Designing a nanobody against an Actinomyces oxidoreductase

The target is an F420-dependent NADP oxidoreductase from Actinomyces, possibly just one domain of it. The binder is a nanobody of 113 residues.

Target sequence: MSGVERAANTPVRRAAVIGSGAWGTTFASLLAQAGTPTTIWARRREVADEINAGTNERYVPGHRLPSGLEATTDLTGAVKGAGVVVVAVPSQEAEGGPGTRPKHAG

Starting nanobody: QVQLQESGGGLVQPGGSLRLSCAASGTTFNLLLMGWYRQAPGKERELVASIFGGTSTKYAESVEGRFTISRDNVKNTLYLQMNSLKPEDTAMYYCRDIIFDSWGQGTQVTVSS

The site combines a helical surface, running from the target's Ala22 to Gln33, with a loop from Tyr59 to Pro66. Nanobody residues are numbered sequentially, without an antibody scheme. All structures and binding effects here are computed, with none measured. Each variant is built from and compared with the best design so far, called the template. Edited residues always belong to the nanobody, and the residues they touch belong to the target.

We begin with valine in place of Phe29, methionine in place of Leu33 and proline in place of Ser56. In the template, Phe29 rests against Thr26 and Phe27, Leu33 touches Val60, and Ser56 hydrogen bonds to His63. The predicted verdict is a badly impaired binder, with no reliable placement on the target. Losing an aromatic ring or a hydroxyl could each matter, but the edits cannot be separated.

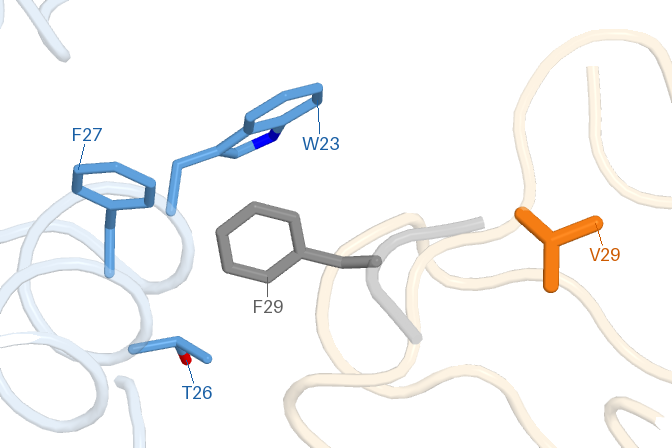
Valine in place of Phe29 near the target's Trp23, Thr26 and Phe27, with the old side chain gray, the new one orange and target residues blue. These views use one predicted model apiece and draw its polar contacts as dashes; the discussion ignores those that don't recur across predictions.

The next variant has tyrosine in place of Ser50, a CDR2 residue that hydrogen bonds to His63. Once this edit is made, the nanobody is expected to grip far more loosely. No dependable pose emerges. A bulky ring probably cannot reproduce the short reach of serine's hydroxyl.

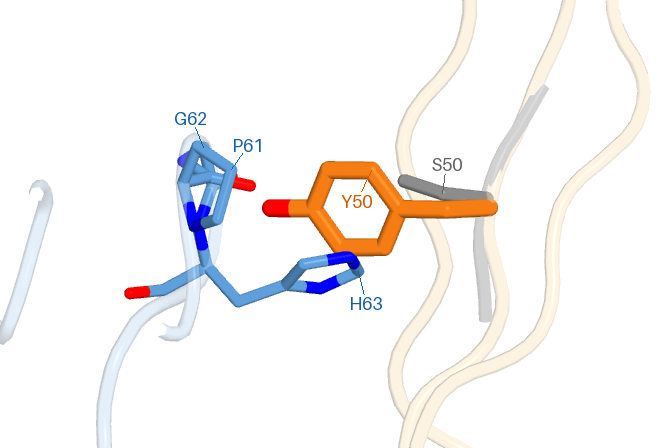
Tyrosine in place of Ser50, with the target's Pro61, Gly62 and His63.

Also in CDR2, leucine goes in place of Phe52, which spans Thr26 and Ser29 on the helix and Val60, His63 and Leu65 on the loop. For predicted binding, this is strongly detrimental, and the complex becomes uncertain. Leucine is still hydrophobic, so the position seems to need the breadth of a flat ring.

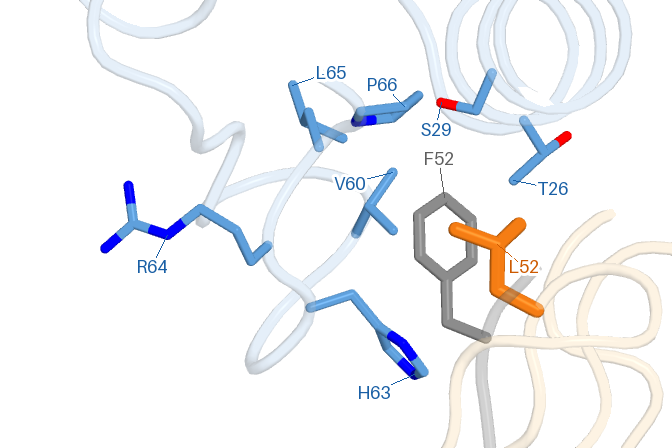
Leucine in place of Phe52, with the target's Thr26, Ser29, Val60 and His63.

Another variant combines phenylalanine in place of Leu33, methionine in place of Ser50 and asparagine in place of Asp101. Leu33 touches Val60 and Ser50 bonds to His63, while Asp101 has no consistent partner. The edits yield a binder predicted to hold much less firmly, without a clear pose. Crowding against the target loop is plausible, though no single edit can be blamed.

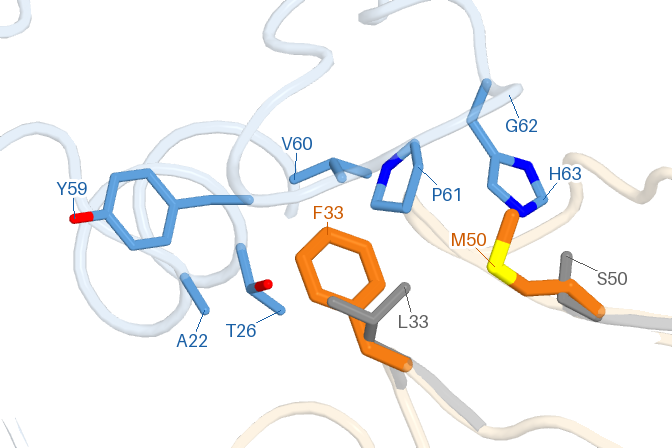
Phenylalanine in place of Leu33 and methionine in place of Ser50, near the target's Val60 and His63.

Next comes aspartate in place of Gly54, a CDR2 residue that only grazes Gln33. The computed verdict is a greatly improved binder, and it becomes the template. Asp54 itself makes no lasting contact. Elsewhere, Phe52 trades Thr26 and Leu65 for Pro66, Ile98 reaches Pro61, and Ile99 leaves Trp23 and gains Tyr59. Replacing a flexible glycine may steady CDR2, but the contacts do not directly explain the gain.

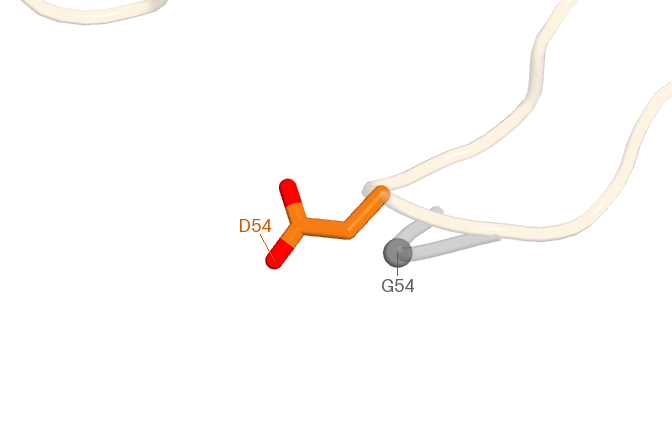
Aspartate in place of Gly54, with no target residue close enough to draw.

With Asp54 carried forward, valine goes in place of Phe52, which now lies against Val60, His63 and Pro66. The nanobody is then expected to grip far more loosely, and it has no convincing position on the target. Valine is smaller even than leucine and probably leaves the ring's space unfilled.

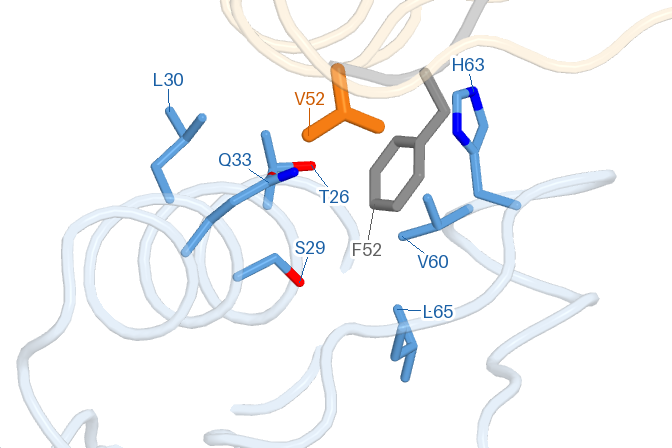
Valine in place of Phe52, with the target's Thr26, Ser29, Val60, His63 and Leu65.

One variant rewrites a stretch of CDR2: alanine in place of Ser50, tyrosine in place of Ile51 and lysine in place of Phe52. All three old residues meet His63, Ile51 only faintly. For modelled binding, the set is highly detrimental and leaves the pose unresolved. It removes both a hydrogen bond and the ring at 52, and either loss might suffice.

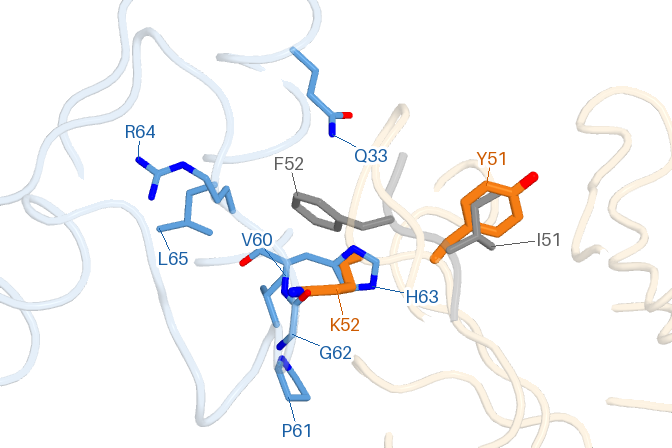
Lysine in place of Phe52 and tyrosine in place of Ile51, near the target's Val60, His63 and Leu65.

In CDR3, methionine goes in place of Ile99, which contacts Ala22 and Tyr59. This yields a binder predicted to grip much less firmly. Met99 settles against Trp23, Thr26 and Phe27, and the pose shifts. Phe52 regains Thr26 and Leu65, but Ile98 loses Pro61 and Phe100 loses Ala22. The longer side chain may find its helix contacts at its neighbours' expense.

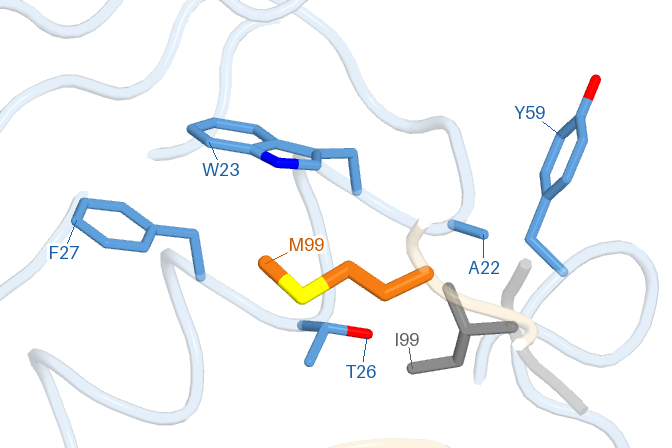
Methionine in place of Ile99, with the target's Ala22, Trp23, Thr26, Phe27 and Tyr59.

One position along, tyrosine goes in place of Phe100, whose ring sits against Ala22 and Trp23. The predicted verdict is a severely impaired binder. Tyr100 keeps no stable contact, and the nanobody moves, with Ile98 leaving Pro61 and Ile99 exchanging Tyr59 for Thr26. The added hydroxyl may be hard to accommodate in this template's pose.

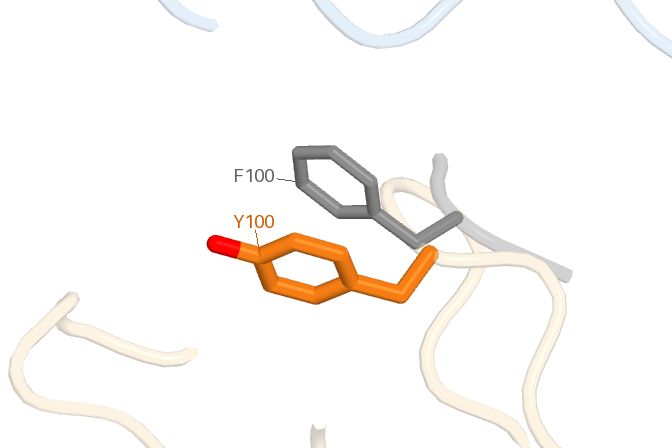
Tyrosine in place of Phe100, with no target residue close enough to draw.

Another combination puts glutamine in place of both Leu33 and Phe52, and methionine in place of Phe100. The first two share Val60, and Phe100 touches Ala22 and Trp23. Once these edits are made, the expected grip is far looser, and no trustworthy complex forms. Polar amides probably suit the nonpolar Val60 poorly, though their effect is not isolated.

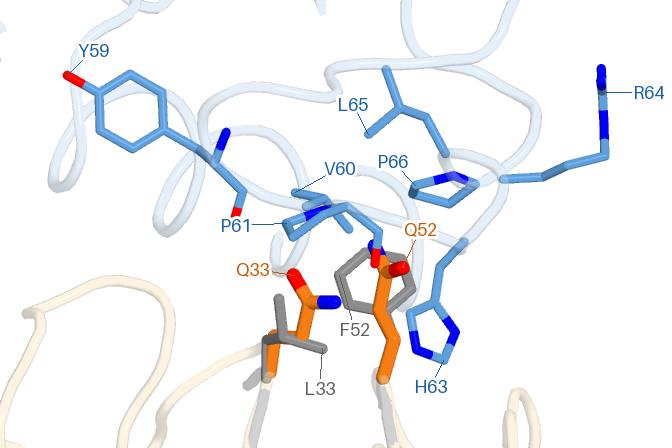
Glutamine in place of Phe52 and Leu33, near the target's Val60, His63 and Leu65.

Then come leucine in place of Gly53, phenylalanine in place of Ile98 and tyrosine in place of Phe100. Gly53 brushes Gln33, Ile98 touches Pro61, and Phe100 meets Ala22 and Trp23. For predicted binding, the combination is beneficial, and all three edits enter the template.

Leu53 reaches Ser29, Phe98 lies against Pro61, and Tyr100 just skims Trp23. As the pose shifts, Phe52 swaps Pro66 for Thr26 and Leu65, and Ile99 swaps Tyr59 for Trp23. Leucine adds packing surface, and aromatic rings often pair well with proline. Since Tyr100 alone fared badly, its companions may compensate for it or make room for it, but neither can claim individual credit.

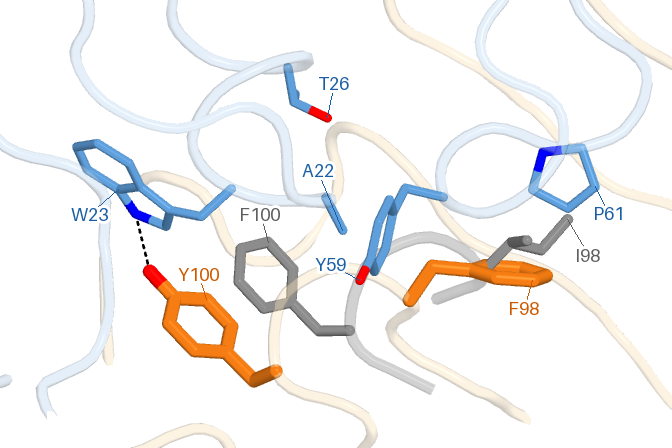
Tyrosine in place of Phe100 and phenylalanine in place of Ile98, with the target's Ala22, Trp23 and Pro61.

On this template, serine goes in place of Thr55, which makes only glancing contact with Gln33. The edit yields a binder predicted to hold far less firmly. Ser55 has no persistent partner, and Phe52 loses Thr26. That hardly explains so large a drop, though threonine's branched side chain may help shape CDR2.

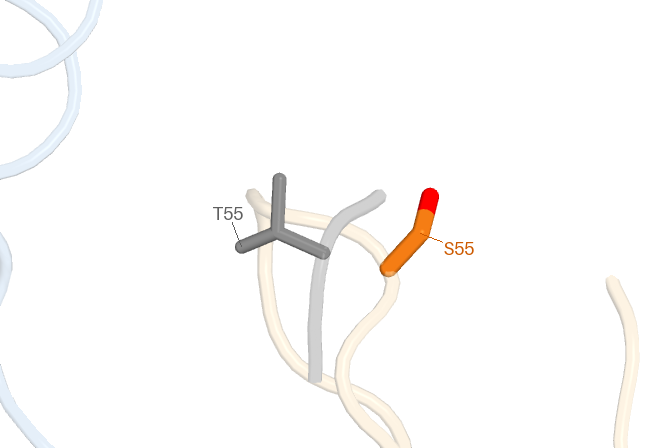
Serine in place of Thr55, with no target residue close enough to draw.

The next variant has arginine in place of Ser50, threonine in place of Ser56 and asparagine in place of Lys58. Both serines hydrogen bond to His63, and Lys58 lies along Gly62 and His63. The computed verdict is a heavily impaired binder whose placement is uncertain. Altering so much around His63 probably disrupts a closely fitted polar patch.

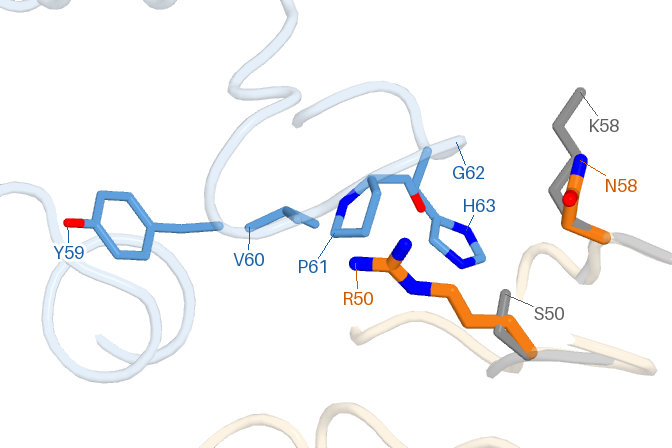
Arginine in place of Ser50 and asparagine in place of Lys58, near the target's Gly62 and His63.

Now methionine goes in place of Phe29, glutamine in place of Ser50 and tyrosine in place of Thr55. Phe29 contacts Phe27 and Leu30, Ser50 bonds to His63, and Thr55 grazes Gln33. With these edits, the nanobody is expected to grip much more loosely, and no pose stands out. Glutamine can hydrogen bond but may be too long here, and the other edits could also contribute.

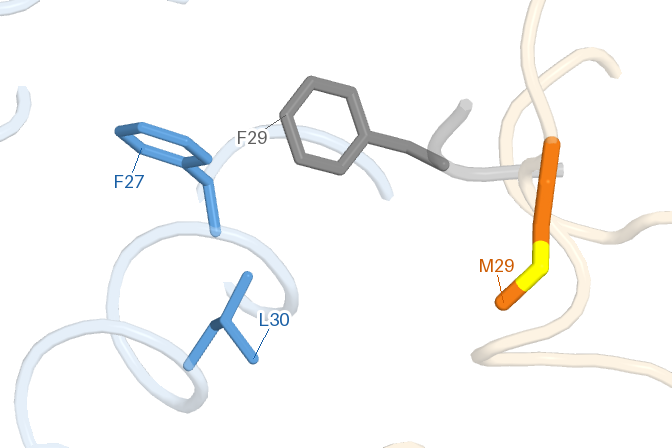
Methionine in place of Phe29, with the target's Phe27 and Leu30.

Another set puts isoleucine in place of both Leu33 and Ser50, and proline in place of Thr55. The old residues meet Val60, His63 and, lightly, Gln33, respectively. For modelled binding, this is strongly detrimental, with no reliable complex. Isoleucine cannot supply serine's hydrogen bond and proline may distort CDR2, but their shares are unknown.

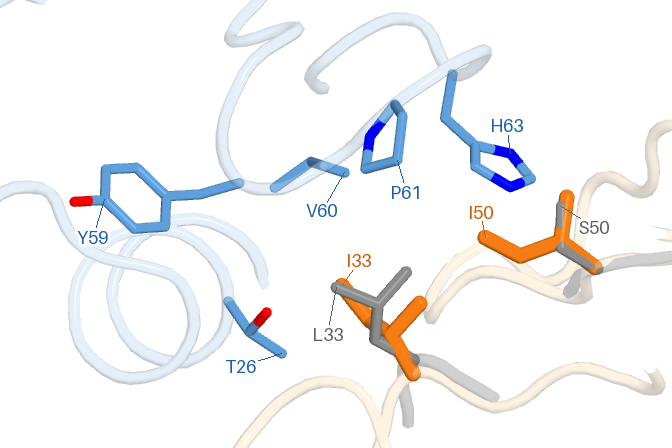
Isoleucine in place of Leu33 and Ser50, near the target's Val60 and His63.

In CDR1, isoleucine goes in place of Leu32, which nestles against Thr26 and Leu30. This yields a binder predicted to grip less firmly. Ile32 keeps the same partners, so the contacts do not show why. Branching closer to the backbone may fit the helix less well.

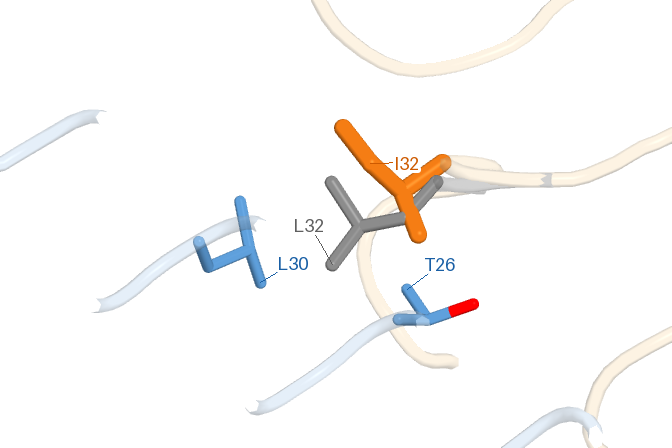
Isoleucine in place of Leu32, with the target's Thr26 and Leu30.

Next is tyrosine in place of Phe52, which in this template touches Thr26, Ser29, Val60, His63 and Leu65. The predicted verdict is an impaired binder, though less so than with leucine or valine. Tyr52 retains all those contacts and adds a hydrogen bond to Ser29. The ring likely preserves the fit, while the new bond may not repay the cost of taking the hydroxyl out of water.

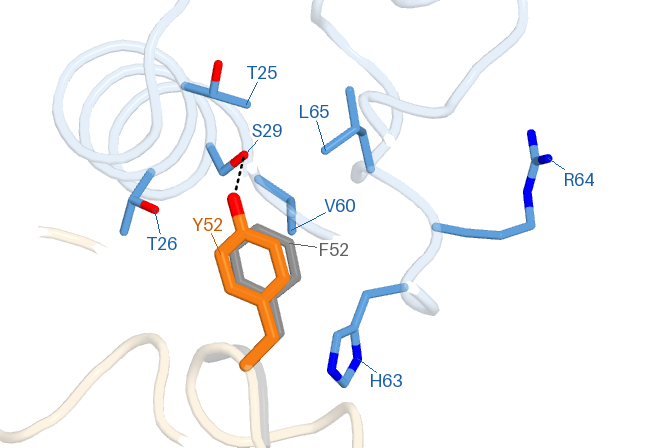
Tyrosine in place of Phe52, with the target's Thr26, Ser29, Val60, His63 and Leu65.

A further variant has glutamate in place of Leu33, arginine in place of Ser50 and glycine in place of Phe98, whose respective partners are Val60, His63 and Pro61. Once these edits are made, the expected grip is far looser, and the pose is undetermined. Introducing charges and removing a ring probably undermine packing along the target loop, though the effects are entangled.

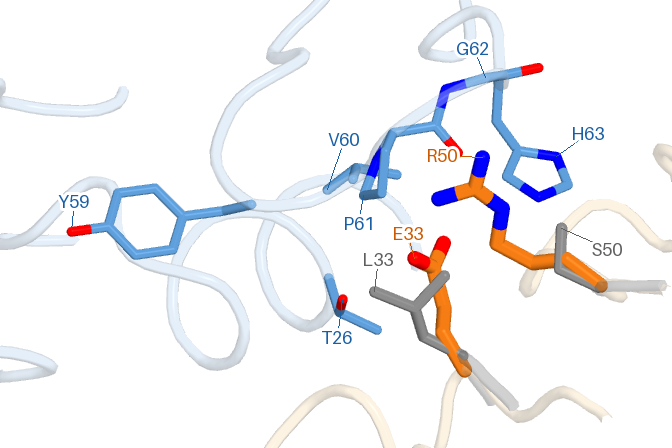
Glutamate in place of Leu33 and arginine in place of Ser50, near the target's Val60, Pro61 and His63.

Methionine in place of Ile99 comes up again, with the isoleucine now touching Ala22, Trp23 and Thr26. For predicted binding, the edit is beneficial, and it is kept. Met99 gives up Ala22 but stays against Trp23 and Thr26. Earlier, this edit shifted the pose and cost the contact with Pro61. Here position 99 already faces Trp23, so flexible methionine may fit without disturbing its neighbours.

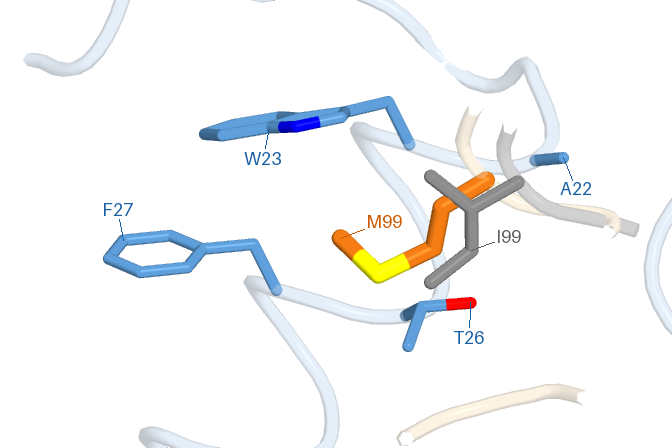
Methionine in place of Ile99, with the target's Ala22, Trp23, Thr26 and Phe27.

That variant is the best overall, carrying Leu53, Asp54, Phe98, Met99 and Tyr100. It is predicted to bind far better than the starting nanobody, and its interface is modelled with confidence. In that structure, Leu53 covers Ser29, Leu30 and Gln33, and Tyr100 both rests against Trp23 and hydrogen bonds to it.

Final nanobody: QVQLQESGGGLVQPGGSLRLSCAASGTTFNLLLMGWYRQAPGKERELVASIFLDTSTKYAESVEGRFTISRDNVKNTLYLQMNSLKPEDTAMYYCRDFMYDSWGQGTQVTVSS

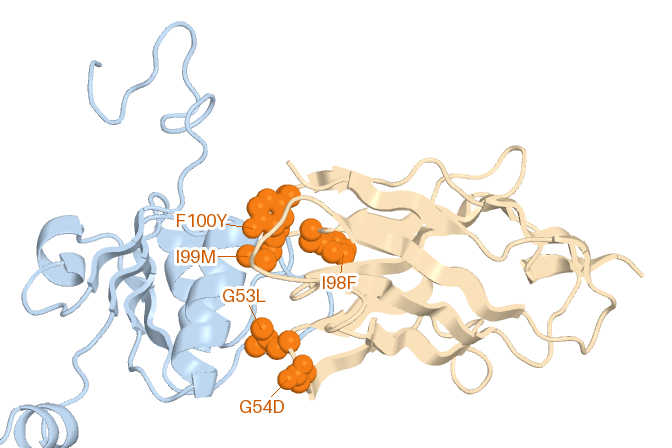
The final complex, with the target pale blue, the nanobody pale orange and side chains that differ from the start shown as orange spheres.

For this target, the predictions favor a nanobody that bridges helix and loop with phenylalanine at 52, ahead of tyrosine and far ahead of smaller hydrophobic residues. Beside the target's His63 they favor small hydroxyl side chains, Ser50 and Ser56. Every variant replacing Ser50 loses a reliable pose, although only tyrosine is tried alone. In CDR2, Asp54 and Thr55 are also preferred, despite making little or no contact.

The remaining favored contacts are mostly hydrophobic. The nanobody's Phe29, Leu32, Leu53 and Met99 cover the helix, Tyr100 meets Trp23, and Leu33 and Phe98 hold the loop at Val60 and Pro61. Apart from Leu32 and Met99, that support comes from combined edits and modelled contacts. The predictions argue against bulk at 50, losing the ring at 52, and assuming that similar residues are interchangeable at 32 or 55. They favor Met99 and Tyr100 only alongside Leu53 and Phe98, so CDR3 edits are best judged in the design that will carry them.